User: What surface does this minibinder cover? The target is a WXG100 family type VII secretion target from Nocardia.

Target sequence: MHSEHEDHMRAEYDTYYRLGRDMFEAGTEAEIDRMEDQQSEIARRWQQGPHAEHWNYLADAEHDWEHAPDTMRRFMDNVAFNREHHTGLAALTDVQVRSQEQARELTGNDRPQPRRERGRGR

Starting binder: SQEELEEKILEEVIKEIEEKGIDKLSKEEIRRIIEEKVRENLGGQLFFVIWHNVSLMVEDELKKRKQ

Predicted starting complex, target first:
Amino acid sequence: MHSEHEDHMRAEYDTYYRLGRDMFEAGTEAEIDRMEDQQSEIARRWQQGPHAEHWNYLADAEHDWEHAPDTMRRFMDNVAFNREHHTGLAALTDVQVRSQEQARELTGNDRPQPRRERGRGR
Amino acid sequence: SQEELEEKILEEVIKEIEEKGIDKLSKEEIRRIIEEKVRENLGGQLFFVIWHNVSLMVEDELKKRKQ
Repeated sequence: MHSEHEDHMRAEYDTYYRLGRDMFEAGTEAEIDRMEDQQSEIARRWQQGPHAEHWNYLADAEHDWEHAPDTMRRFMDNVAFNREHHTGLAALTDVQVRSQEQARELTGNDRPQPRRERGRGR
Repeated sequence: SQEELEEKILEEVIKEIEEKGIDKLSKEEIRRIIEEKVRENLGGQLFFVIWHNVSLMVEDELKKRKQ
């Protein structure tokens, strides 16, 4: 995938993600319907286009980071180790690494966790 | 069970690889087959956990078949 197409996909996925979150704060049913239509149109265009596999990968990454961020941190640690020592079928491509980073950022998991938390309010 | 799911997916992946010809597929084509089969068979599991395990299992199986 050329960098122009990747940049466009990343921007459209950001919009897709934001629409999914923003509709819970919409004031009217008509506004919700409009946001759902816009969201669905974006996804349909990518899923029916030549780069659907990259869009689907990003959606899978966003889903897993949302539901199990600790598991995904361990997954990414294992991937980093494998890229340095072995480049088999379980290695990620550069495009896939960037999609994991985008998903991690979108889901609020893009910063290091404190090694130890000393209670709430610290 | 996750193990049963992973073995089912492995069988489907290996079947398609053999049908298309092991020597005719690039690494990227094999990776695409794995991703498709994992996505087709997920119920409620994390995609990347299943994908990672299946990818390692496919790699092991292909090594065995070269002997």

Expert: It covers a helical face bearing the target's acidic E53, D60 and D64 and aromatic Y57 and F75, plus a target loop around L89. All structures and binding effects here are computed, with nothing measured.

User: Predict the consequence for target engagement of two binder replacements, R to K at position 31 and Q to R at position 45.

Expert: Probably stronger engagement. In the binder's loop, Q45 has no lasting contact, whereas R45 lies against target H63 and forms a salt bridge with D64. K31, in the second helix, keeps arginine's contact with target L89 and hydrogen bond to the A91 backbone, but drops those to L89 and Q96. The new charge pair may explain the gain, though neither replacement is isolated. This candidate becomes the baseline.

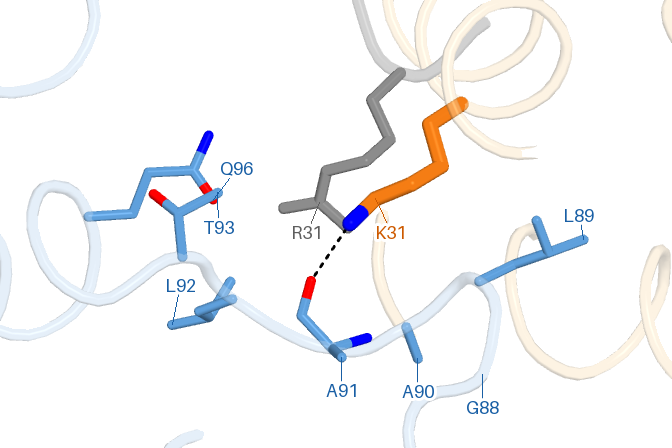
R to K at position 31 near target L89, A91 and Q96, with the old side chain gray, the new orange and target residues blue. Dashes in these pictures mark polar contacts in a single prediction; the text goes by what most predictions agree on, which may be fewer bonds.

User: What do L to K at position 46, F to A at 48 and L to N at 56 do to affinity?

Expert: They sharply reduce predicted affinity. F48, in the binder's third helix, nestles among target Y57, D60, A61, D64, M72 and F75; alanine packs against only the last two. K46 loses leucine's hold on target Y57 and D60, and N56 only grazes A90. Lost nonpolar contact is the likely cost.

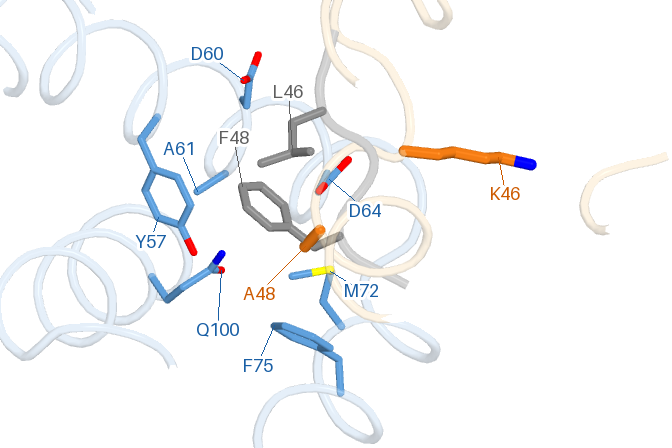
F to A at position 48 and L to K at 46, near target Y57, D60 and F75.

User: Would K to E at position 27 with E to D at 59 be a gain or a loss?

Expert: A large predicted loss. Binder position 27 gives up its hydrogen bond to the target's T87 backbone and most contact with L89, while D59 settles closer to L89. Farther off, binder L46 shifts from target D60 toward A68 and T71. Either replacement could be responsible.

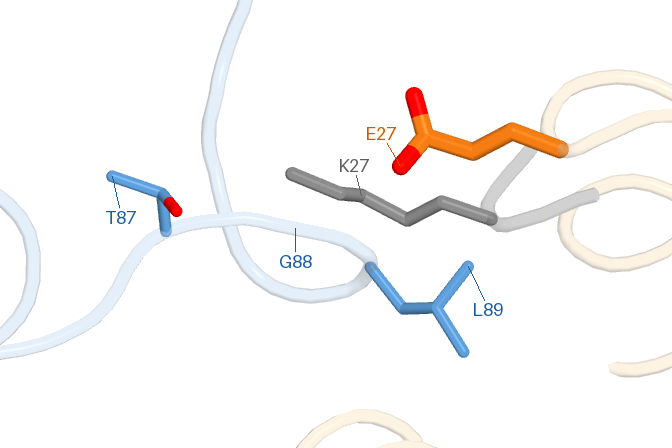
K to E at position 27, beside target T87, G88 and L89.

User: Is V to A at position 49 with E to D at 59 expected to keep, gain or lose binding?

Expert: It is likely to lose a great deal. A49 scarcely reaches target T71, which valine rests against. D59 adds a hydrogen bond to the target's L89 backbone, but binder L46 shifts again.

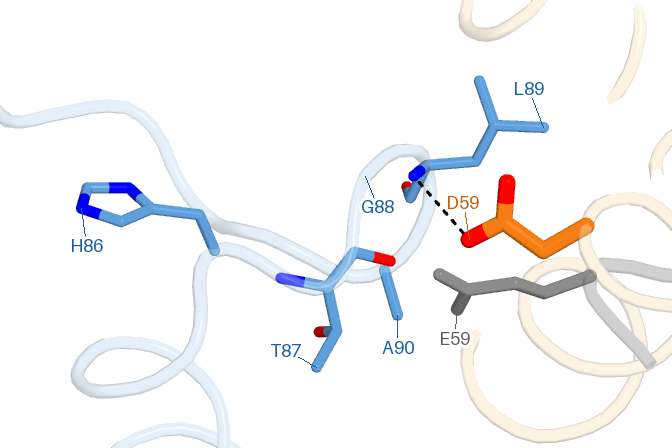
E to D at position 59, beside target G88 and L89.

User: Predict the consequence of V to A at position 58 with E to D at 59.

Expert: Probably much weaker engagement. A58 largely lets go of target L89, while D59 presses against G88 and L89. Aspartate recurs in these three losses, so its shorter side chain may be unsuitable, although its local contacts don't show why.

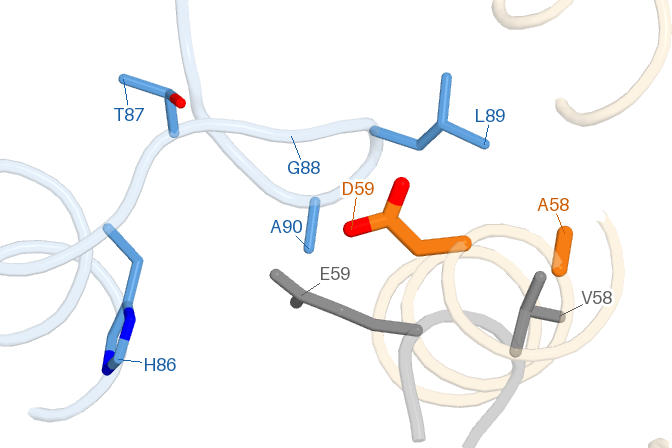
E to D at position 59 and V to A at 58, near target G88 and L89.

User: What do K to L at position 27, K to F at 31 and H to N at 52 do to affinity?

Expert: Predicted affinity falls steeply, and no reliable bound arrangement emerges. The baseline's lysines hydrogen-bond to the target loop's backbone, which these nonpolar side chains cannot do, and its H52 lies against target F75 and N78. Blame cannot be apportioned.

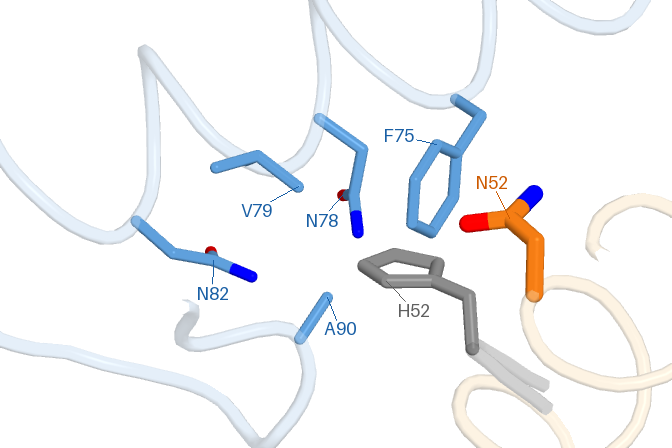
H to N at position 52, near target F75, N78 and N82.

User: Gain or loss for R to E at position 39, R to H at 45 and L to Q at 46?

Expert: A heavy predicted loss, with the binder's placement uncertain. The arginines pair with target D60 and D64, and L46 covers Y57. Removing both positive charges and adding a negative one plausibly clashes with this acidic face.

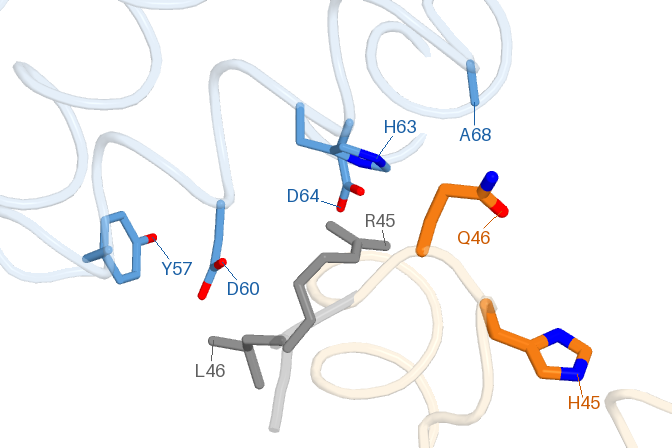
L to Q at position 46 and R to H at 45, overlaid on the baseline pose near target D60, H63 and D64.

User: Should K to E at position 27, F to D at 47 and V to A at 49 keep, gain or lose binding?

Expert: They are likely to gain binding, and this candidate becomes the baseline. The contacts don't explain it: E27 still touches target L89 but loses the T87 bond, D47 swaps packing against target D64 for a nearby like charge, and A49 hardly meets T71. Since E27 and A49 are tolerated here, D59 looks more suspect in the earlier losses.

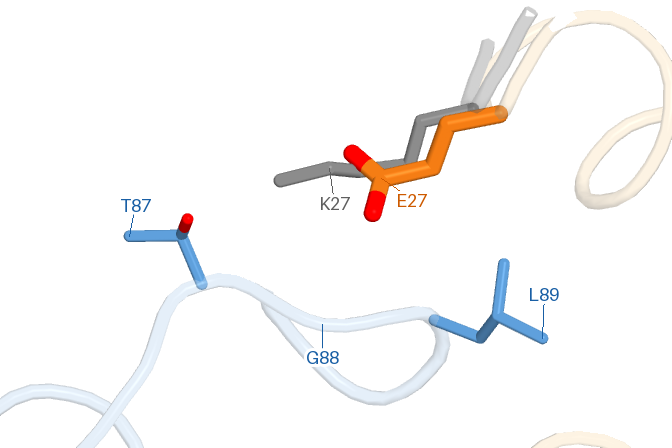
K to E at position 27, next to target T87, G88 and L89.

User: Predict the consequence of R to N at position 39 with F to L at 48.

Expert: Probably far weaker engagement, with no dependable pose. Asparagine cannot reproduce the salt bridge to target D60, and leucine may underfill the aromatic ring's site between target Y57 and F75.

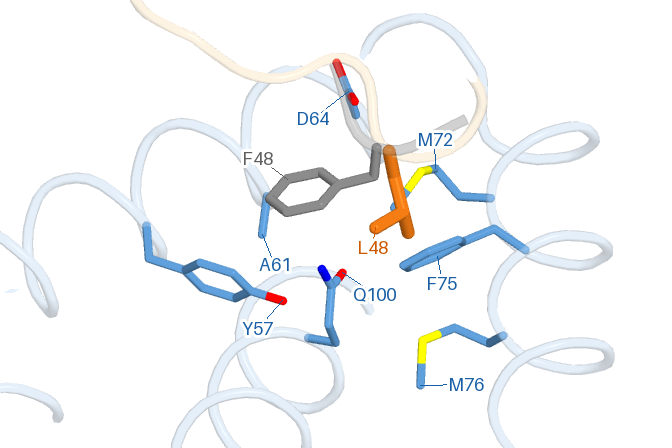
F to L at position 48, overlaid on the baseline pose near target Y57, M72 and F75.

User: What do R to Q at position 45 and S to R at 55 do to affinity?

Expert: They greatly reduce it in the prediction, which cannot place the binder with confidence. Glutamine lacks the charge that pairs with target D64. Small S55 fits against target L89 and A90, where arginine may be too bulky.

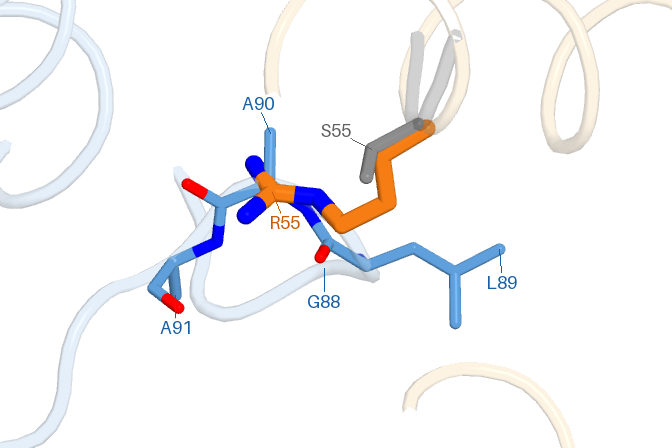
S to R at position 55, overlaid on the baseline pose near target L89 and A90.

User: Would I to V at position 30, R to Y at 39 and L to S at 46 be a gain or a loss?

Expert: A large predicted loss. V30 retains contact with target L89, but Y39 finds no stable partner in place of D60, and S46 leaves Y57. Binder F48 also loses its backbone hydrogen bond to target D64, suggesting a loosened grip on the helical face.

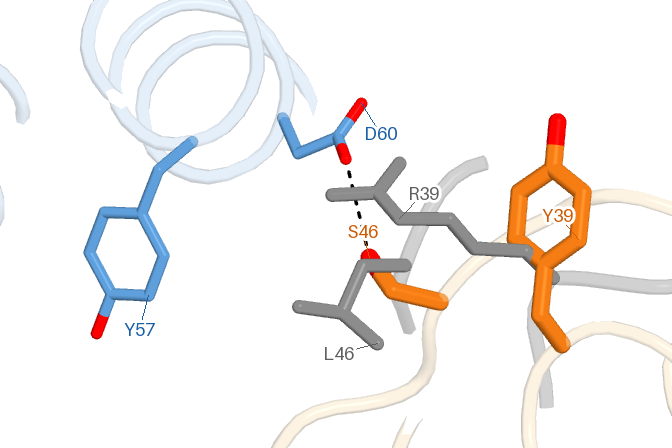
L to S at position 46 and R to Y at 39, near target Y57 and D60.

User: Is A to L at position 49 with H to N at 52 expected to keep, gain or lose binding?

Expert: It is likely to lose much binding. L49 restores packing against target T71, but N52 keeps only F75, giving up histidine's contact with N78 and hydrogen bond to N82. Asparagine may be too short to span them.

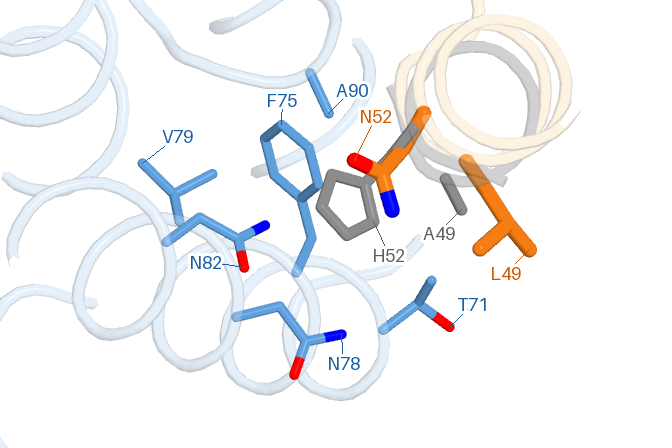
H to N at position 52 and A to L at 49, near target T71, F75 and N82.

User: Predict the consequence of D to Q at position 47 with F to I at 48.

Expert: Probably much weaker engagement. Q47 removes the like charge beside target D64, but I48 loses packing against D64 and M72. Binder W51 also leaves target F75 and A90, and R32 parts from target E53. A branched side chain may seat the helix less well than a flat ring.

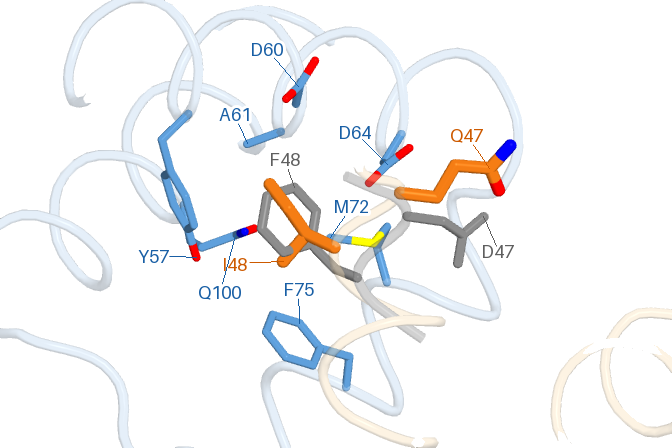
F to I at position 48 and D to Q at 47, near target D64, M72 and F75.

User: What do R to Q at position 45, L to F at 46 and D to Y at 47 do to affinity?

Expert: They lower predicted affinity markedly. Q45 loses the salt bridge to target D64, F46 touches D60 but not Y57, and Y47 only brushes H63 and D64. Added bulk apparently cannot compensate for the lost contacts.

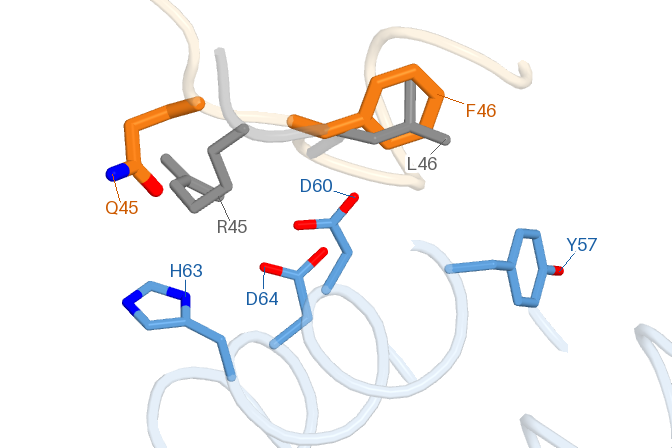
L to F at position 46 and R to Q at 45, near target Y57, D60 and D64.

User: Gain or loss for K to R at position 31 with R to A at 32?

Expert: A predicted loss, though a milder one. R31 adds hydrogen bonds to the backbone of target G88, L89 and A91, while A32 forfeits the salt bridge to E53. That charge pair may matter more than the added bonds.

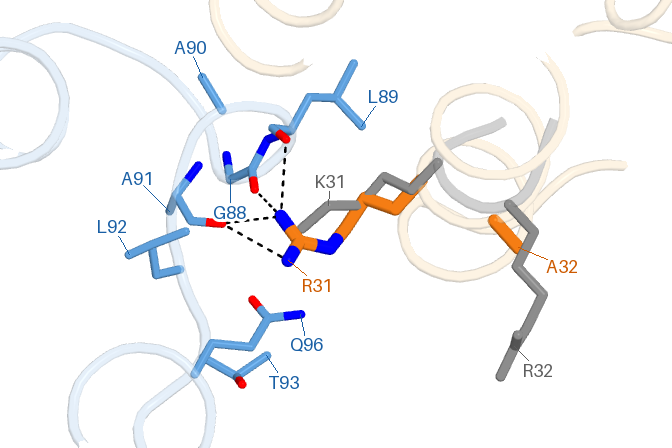
K to R at position 31 and R to A at 32, with target G88, L89 and A91.

User: Should E to A at position 27 with D to Y at 47 keep, gain or lose binding?

Expert: It is likely to lose substantially. A27 retreats from target L89. Y47 trades the like charge for a backbone hydrogen bond to target D64, but binder L46 slides from target Y57 and D60 toward A68 and T71. That recurring shift may mark a poorer loop fit.

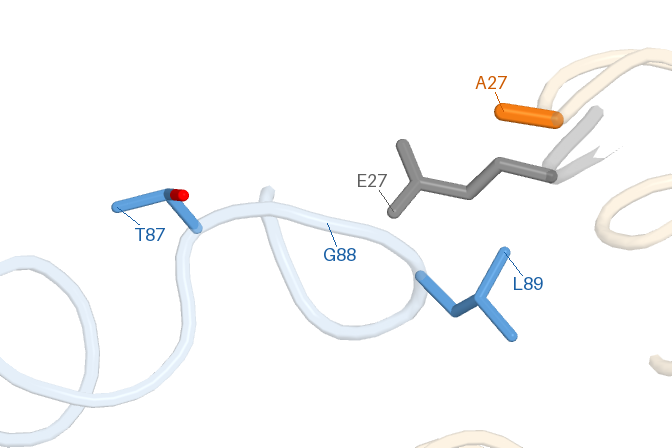
E to A at position 27, beside target T87, G88 and L89.

User: Predict the consequence of R to E at position 45 with E to Y at 59.

Expert: Probably far weaker engagement, and the pose is unresolved. Glutamate could repel target D64, which arginine attracts, and tyrosine may crowd the target's L89, where E59 rests.

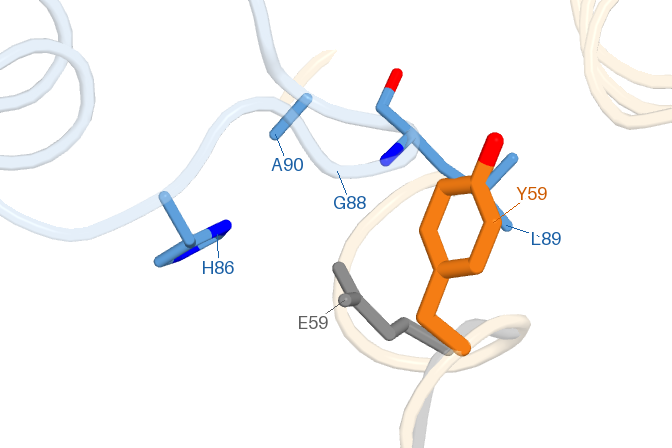
E to Y at position 59, overlaid on the baseline pose near target G88 and L89.

User: Which design comes out best, and what does this target want?

Expert: The eighth candidate, carrying E27, K31, R45, D47 and A49, has a confidently modelled interface and is predicted to bind far better than the start.

Final binder: SQEELEEKILEEVIKEIEEKGIDKLSEEEIKRIIEEKVRENLGGRLDFAIWHNVSLMVEDELKKRKQ

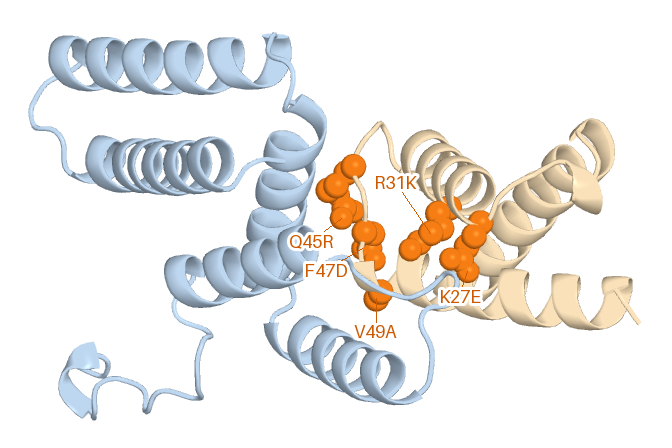
The final complex, with the target pale blue, the binder pale orange and side chains differing from the start as orange spheres.

The predictions favor binder arginines at 32, 39 and 45, facing target E53, D60 and D64. They favor leucine at 46 over target Y57, phenylalanine at 48 between Y57 and F75, and W51 and H52 against F75. Around target L89, they favor nonpolar I30, I34 and V58, with a small serine at 55.

They argue against removing those positive charges, shrinking binder positions 46, 48 or 52, enlarging 55, or putting aspartate at 59. Every candidate combines replacements, so each preference remains an inference.